# Side-chain recognition between a nanobody and Metus_1115

The target is the UPF0248 protein Metus_1115 from Candidatus Verstraetearchaeota. Its site consists mainly of β-strands and adjoining loops, where small aliphatic residues and glycines lie among arginines. All structures and changes in binding described here are computational predictions, unconfirmed by measurement.

Target sequence: MTTIREMLNKIKWSGEGGLGGYGIVIIHRGAPGNRRVIRGEDVKDIAPRALICSEGGEEVVIPYHRVVALIRDGRVIWDRRIKE

Starting nanobody (VHH): QVQLQESGGGLVQAGGSLRLSCTTSGFTSFIVIGSWFRQAPGEEREFVGAIRLANGRTDYADSVKGRFTISRDNAKNTFYLQMNSLKTEDTAVYYCAATFLWDSPTDRPEAMDYWGQGTQVTVSS

In silico complex, binder last:
Amino acid sequence: MTTIREMLNKIKWSGEGGLGGYGIVIIHRGAPGNRRVIRGEDVKDIAPRALICSEGGEEVVIPYHRVVALIRDGRVIWDRRIKE
Amino acid sequence: QVQLQESGGGLVQAGGSLRLSCTTSGFTSFIVIGSWFRQAPGEEREFVGAIRLANGRTDYADSVKGRFTISRDNAKNTFYLQMNSLKTEDTAVYYCAATFLWDSPTDRPEAMDYWGQGTQVTVSS
């Protein structure tokens, strides 16, 4: 079973623009569907327990358990394999 | 930020055809579903149809099946509504919408994350 951290690191180290163009879907209470998307280019660090992101100049820390999917080009390429 | 813009609306005689376009711009690579809705004056917004952008699978409201077709051109970040055999009942403002919620119902306005401003379609008898 591939974790989201392992998947994100694999993409980042592929050399193909890193996480650019990827949408990282997270649980976000109060948003439509209780989910929102973080742009891959806004990820600063793939830390051991969390993503460190910058949005609008603000640091945002996203624990991996809140990440539910990764999307590229209209295609869900990873999901948590759990019902949402 | 994602922006959607409809084009192609206008006046058309009953029995005629019209093609609407929805051009998406901004960070669009995470959009999985494009949808069309419509709203006549005094009415609630009504689902028309949807397309899954990765594989082209479509779904339609019963009232338009066989007359309307949705397609997409992912290279242009655009999806389309081809409307044939138009009826006066098809008169409405048509909205395109989009979502990344791959597992939500495609026929609910509340499941859509992004909306266009709308384009008027008027079908005269």
């Amino acid at each position: 079973m591939t974790t989201i951290r392992e998947m994100l690191n694999k993409i980042k180290w592929s050399g193909e623009g890193g996480l650019g163009g990827y949408g990282i879907v997270i649980i976000h209470r109060g948003a439509p569907g209780n989910r929102r998307v973080i742009r891959g280019e806004d990820v600063k660090d793939i830390a051991p327990r969390a993503l460190i992101c910058s949005e609008g100049g603000e640091e945002v820390v996203i624990p991996y358990h809140r990440v539910v999917a990764l999307i590229r080009d209209g295609r869900v390429i990873w999901d948590r394999r759990i019902k949402e | 930020q994602v922006q959607l813009q409809e084009s192609g609306g206008g006046l058309v005689q009953a029995g005629g055809s019209l093609r609407l376009s929805c051009t998406t711009s901004g960070f669009t690579s995470f959009i999985v579903i494009g949808s069309w809705f419509r709203q006549a004056p005094g009415e609630e917004r009504e689902f028309v149809g949807a397309i899954r952008l990765a594989n082209g699978r479509t779904d339609y409201a019963d009232s338009v099946k066989g007359r309307f077709t949705i397609s997409r051109d992912n290279a242009k970040n655009t999806f389309y509504l081809q409307m044939n055999s138009l009826k006066t009942e098809d008169t409405a403002v048509y909205y395109c919408a989009a979502t990344f919620l791959w597992d939500s119902p495609t026929d609910r306005p509340e499941a859509m994350d992004y909306w266009g401003q709308g384009t008027q379609v008027t079908v005269s008898s």

Residues are numbered sequentially along each chain, not by an antibody scheme, and every mutation is in the binder.

1. The first candidate carries F27N/L101D. In CDR1, F27 lies against target G21, G23 and R39, while L101 in CDR3 meets target G33 and R35. The pair is predicted to be damaging and is dropped. No reliable bound arrangement emerges. Lost nonpolar contact is a possible cause, but neither mutation can be singled out.

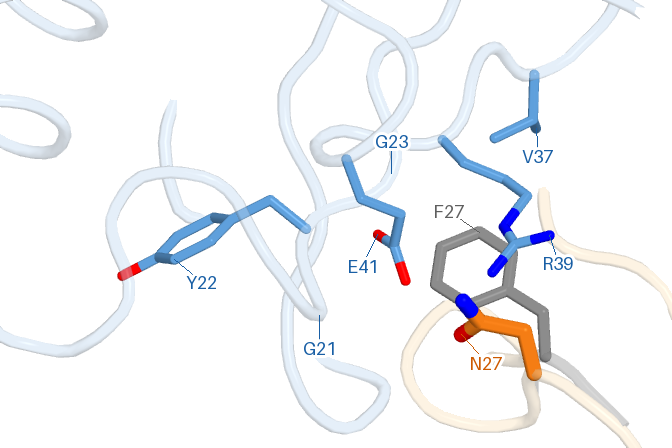
F27N is overlaid on the earlier pose near target G21, G23 and R39, with the old side chain gray, the new one orange and target residues blue. In every panel, a dashed line is a polar contact in that particular model; the text counts only contacts that most of the models share.

2. S29V replaces a CDR1 serine that hydrogen-bonds to the backbone of target G21 and pairs its main chain with target D73 and G74. Predicted affinity decreases, so serine stays. The candidate's placement is uncertain, but valine lacks a hydroxyl and may be too bulky so near the target backbone.

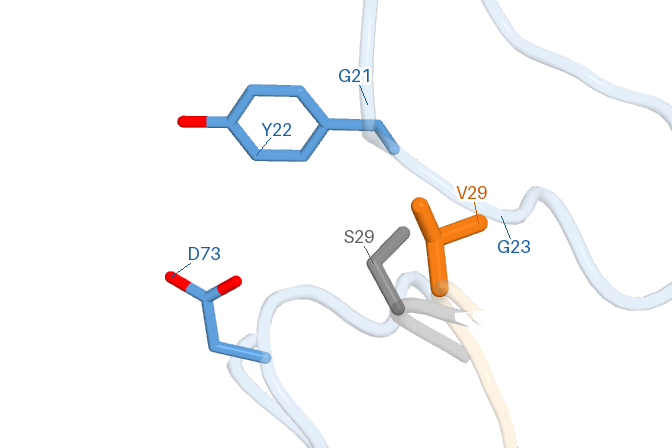
S29V is overlaid on the earlier pose beside target G21, Y22 and D73.

3. S29T/F100E changes the same serine together with F100, a CDR3 residue resting on target V25, R35, R36 and V37. The candidate ranks lower and is set aside. Its contacts cannot be assigned with confidence. Threonine's extra methyl group, a charge facing the target valines, or both could be responsible.

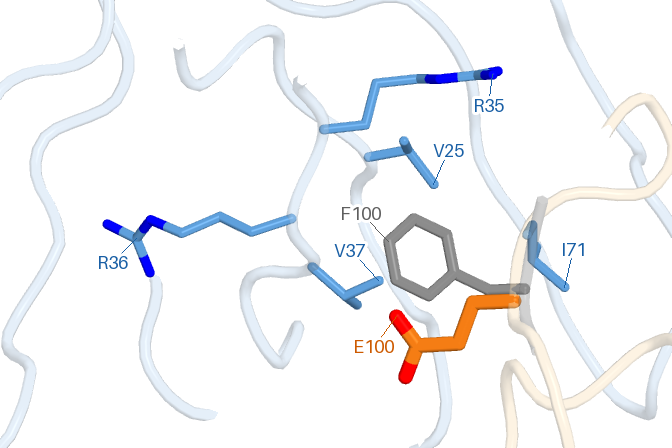
F100E is overlaid on the earlier pose among target V25, R35, R36 and V37.

4. L101T puts a smaller, more polar residue where leucine meets target G33 and R35. The mutation is predicted to be deleterious, and leucine is retained. Threonine may cover the aliphatic stem of that arginine less well, although there is no dependable pose to support this.

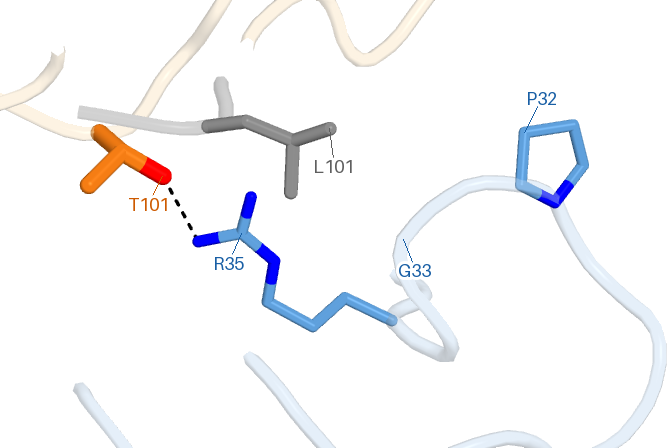
L101T is shown with target P32, G33 and R35.

5. W102F reduces the CDR3 ring system that covers target V25, A69 and V76. This candidate is predicted to bind more weakly, leaving the starting nanobody as the best design so far. The binding geometry is unresolved, but a phenyl ring plausibly spans less of this nonpolar patch than an indole.

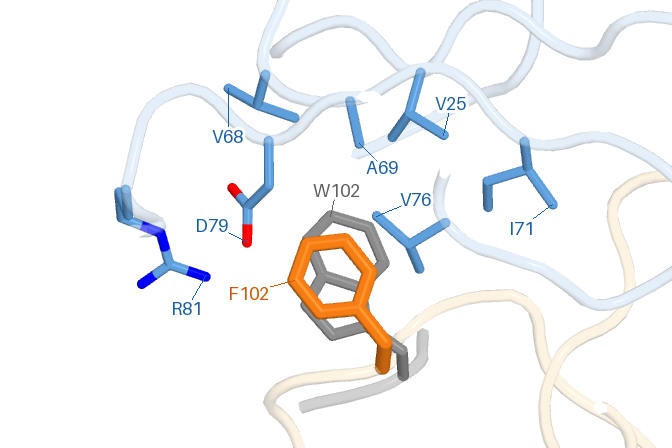
W102F is shown against target V25, A69 and V76.

6. D113N removes the charge from a CDR3 residue that only grazes target P32. Predicted affinity increases greatly, and the mutation is carried forward. Asparagine makes the same marginal contact, so direct interactions do not explain the gain. An effect on loop conformation or overall electrostatics is conceivable.

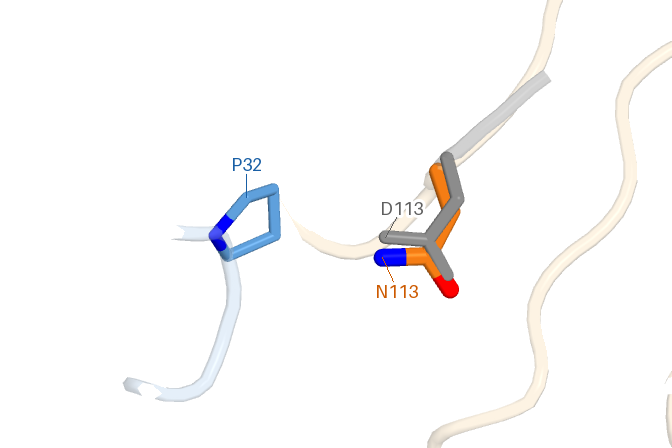
D113N is shown beside target P32.

7. L53V shortens a CDR2 residue that has no persistent contact with the target. The mutation is predicted to be neutral and is not adopted. Valine does settle against target G74, but this contact apparently adds too little to matter in this design.

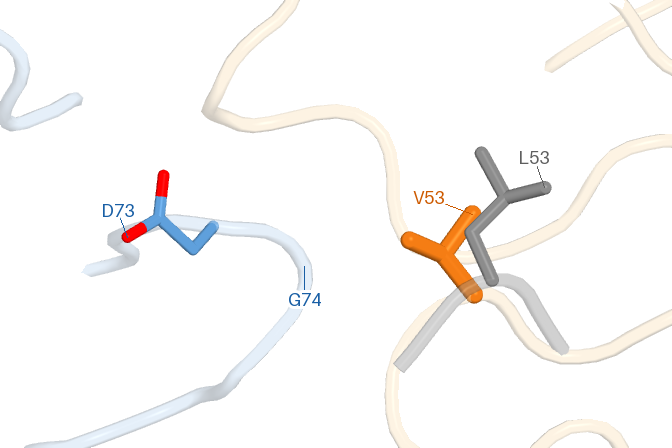
L53V is shown near target D73 and G74.

8. F27D substitutes a carboxylate for the ring lying on target G21, G23 and R39. It is predicted to be tolerated, without gain, and the best design so far is unchanged. D27 forms a salt bridge with target R39. Binder F30 leaves target I71 for Y22, G23 and R39, while binder V32 loses target G74. The ion pair and the neighboring ring's new contacts probably offset the losses.

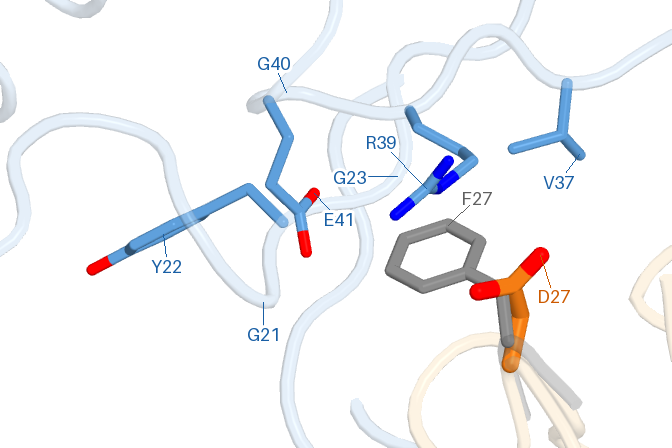
F27D is shown with target G21, G23, R39 and E41.

9. W102I replaces the tryptophan, which at this stage contacts target A69, I71, V76 and D79 and hydrogen-bonds to D79. Predicted affinity decreases sharply, and tryptophan is kept. Isoleucine reaches only target V76 and D79, and binder V32 parts from target G74. A new contact between binder D103 and target R81 seems insufficient to make up for the broad indole surface.

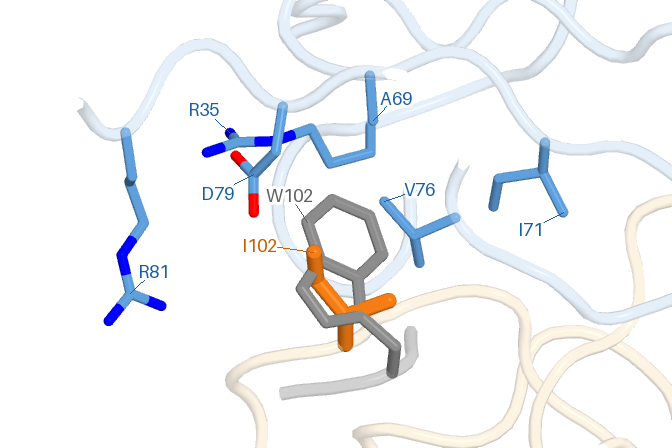
W102I is shown among target A69, I71, V76 and D79.

10. F27D/A111L exchanges the ring on target G21, G23 and R39 for aspartate and enlarges a CDR3 alanine that has no lasting target contact. The pair is predicted to be advantageous, and both mutations join D113N. The salt bridge and neighboring rearrangements of candidate 8 recur, while L111 brushes target P32 and G33. Since F27D alone is neutral, leucine appears to supply the difference, by itself or together with aspartate, though its faint contacts hardly explain why.

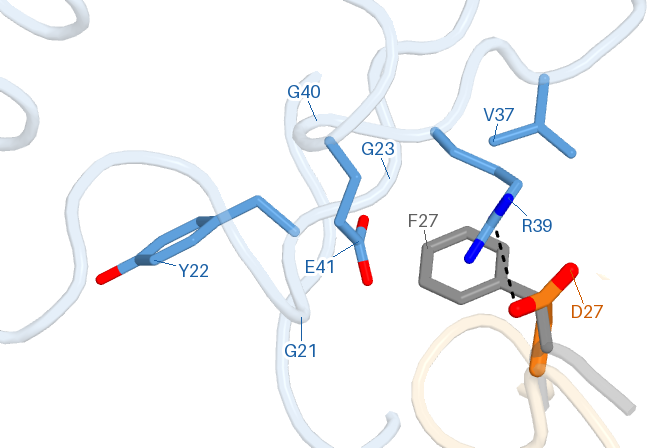
F27D is shown near target G21, Y22, G23 and R39.

11. F30L alters the CDR1 ring that now rests on target Y22, G23, V37 and R39. The candidate ranks about level with the best design so far, which keeps F30. Leucine retains only target V37, and binder D103 gains a contact with target R81. The ring's wider coverage therefore seems dispensable when another hydrophobic residue takes its place.

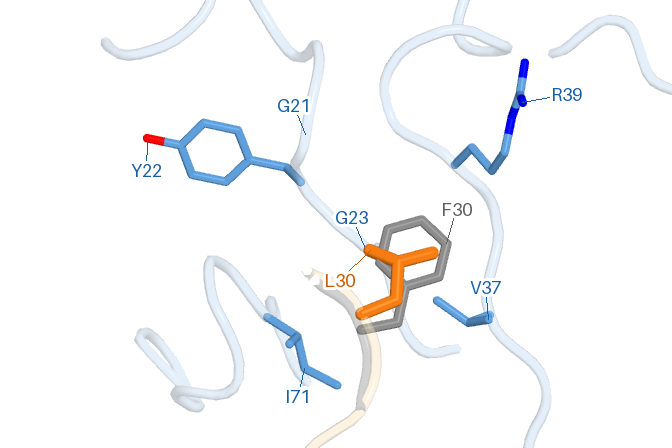
F30L is shown with target Y22, G23, V37 and R39.

12. D27F/W102T changes both the aspartate paired with target R39 and the tryptophan now covering target V25, A69, V76 and D79. The combination is predicted to be severely damaging and is discarded. CDR1 recovers its earlier contacts, while T102 touches only target V76. The smaller side chain at 102 is the likelier cause, given candidates 8 and 9, but this pair does not separate the effects.

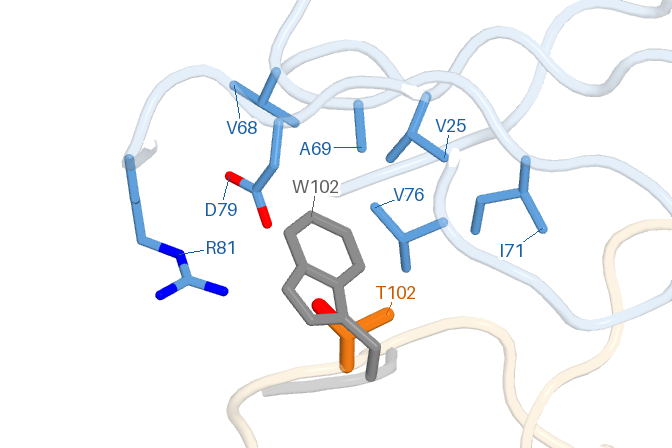
W102T is shown against target V25, A69, V76 and D79.

13. W102L places a branched hydrocarbon where the indole spans target V25, A69, V76 and D79. The candidate is predicted to bind much more weakly and is not retained. Leucine holds only target V76. Binder L101 also loses target P32 and G33, and binder D103 loses its salt bridge to target R35, suggesting that tryptophan helps position the surrounding loop.

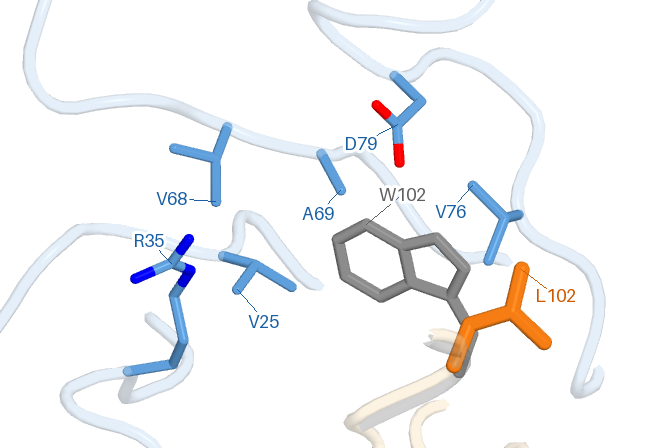
W102L is shown with target V25, R35, A69, V76 and D79.

14. L53V is made in the design carrying D27, L111 and N113, where L53 still lacks a stable target contact. It is predicted to be beneficial and enters the best design so far. Valine lies against target G74, whose lack of a side chain allows close approach. Candidate 7 makes the same contact without benefit, so its value may depend on the other mutations.

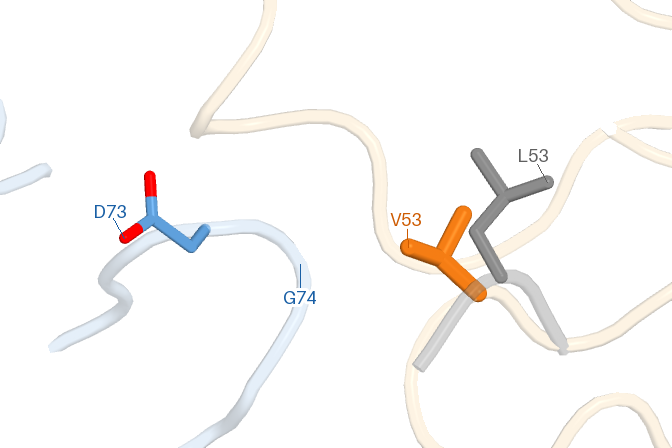
L53V is shown beside target D73 and G74.

15. F100S puts a small polar residue in place of the ring on target V25, R35, R36 and V37. The candidate ranks far lower, so phenylalanine stays. Serine makes only glancing contact with target V37 and I71, probably leaving much of this hydrophobic surface uncovered.

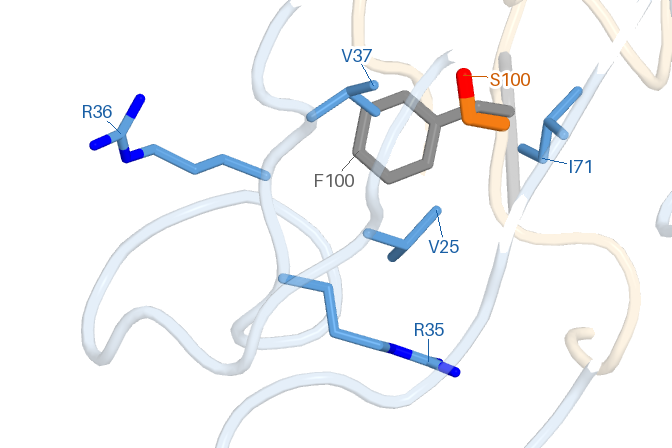
F100S is shown among target V25, R35, V37 and I71.

16. F100P introduces proline over the same target residues, V25 and R35 to V37. Predicted affinity decreases, and the mutation is dropped. Proline keeps only target V37. Binder W102 gains target D79, and binder N113 takes over from L101 against target P32, but binder S29 loses its main-chain hydrogen bond to target D73. Reduced coverage and a constrained backbone may both contribute.

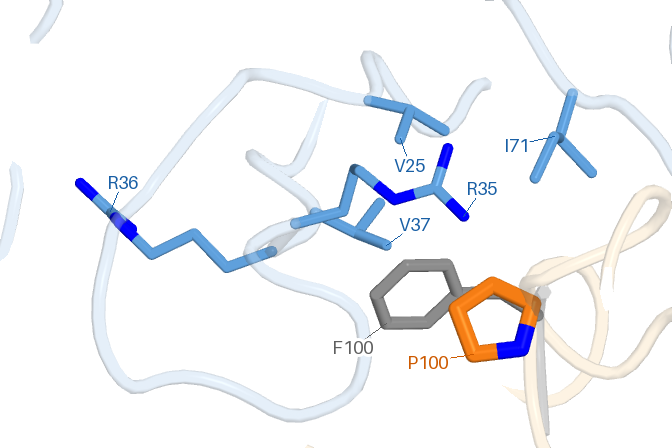
F100P is shown with target V25, R35, R36 and V37.

17. F100W enlarges the aromatic group on target V25, R35, R36 and V37. It is predicted to be deleterious and is not carried forward. W100 trades target R35 for I71, and binder W102 picks up target V25. Because contact remains extensive, shape seems to matter here more than added bulk.

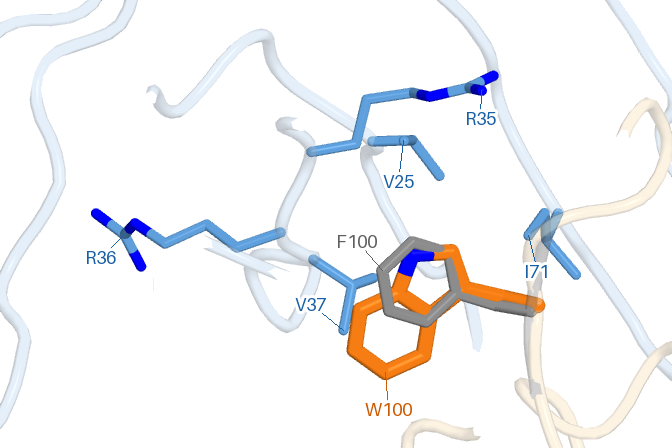
F100W is shown against target V25, R35, V37 and I71.

18. V32I lengthens a CDR1 side chain that touches target I71. The mutation is predicted to be neutral, and valine remains. Isoleucine also reaches target G74 and R75, and binder F30 regains target I71, but binder S104 loses a hydrogen bond to target R35. These changes may cancel.

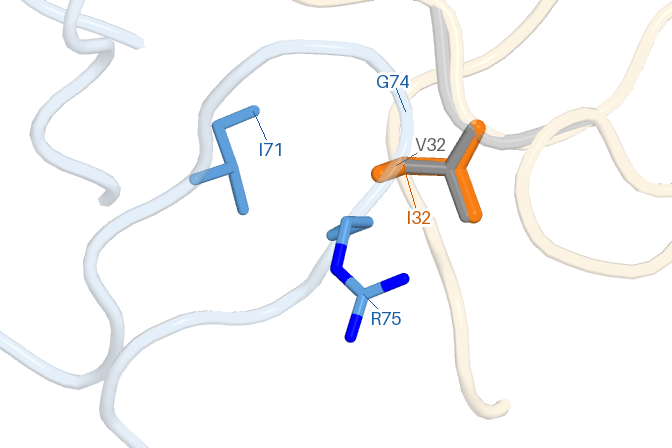
V32I is shown with target I71, G74 and R75.

The best design overall is candidate 14, carrying F27D/L53V/A111L/D113N. It is predicted to bind far more tightly than the starting nanobody, and its interface is modelled with confidence.

Final sequence: QVQLQESGGGLVQAGGSLRLSCTTSGDTSFIVIGSWFRQAPGEEREFVGAIRVANGRTDYADSVKGRFTISRDNAKNTFYLQMNSLKTEDTAVYYCAATFLWDSPTDRPELMNYWGQGTQVTVSS

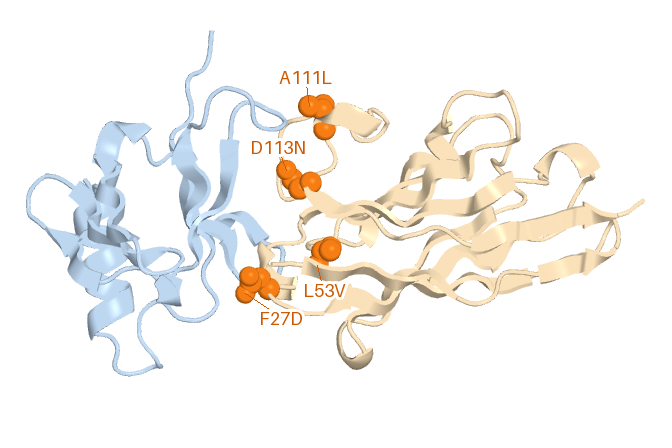
The whole final complex is shown with the target pale blue, the binder pale orange and the side chains that differ from the start as orange spheres.

The predictions favor an interface built on two CDR3 aromatics: F100 over target V25 and R35 to V37, and W102 over target A69 and V76. Around them, binder L101 supplies nonpolar contact with target R35, while binder D103 and S104 give that arginine a salt bridge and a hydrogen bond, although neither is varied. In CDR1, the small hydrogen-bonding S29 suits the target backbone, position 30 accepts phenylalanine or leucine, and position 32 accepts valine or isoleucine. Position 27 can meet target R39 with either a ring or a carboxylate.

At the binder's periphery, the predictions strongly favor asparagine over aspartate at 113. They also favor L111 alongside D27, and V53 once both are present. They argue against valine at 29, threonine at 101, any of the smaller residues tried at 102, and either shrinking or enlarging the phenylalanine at 100.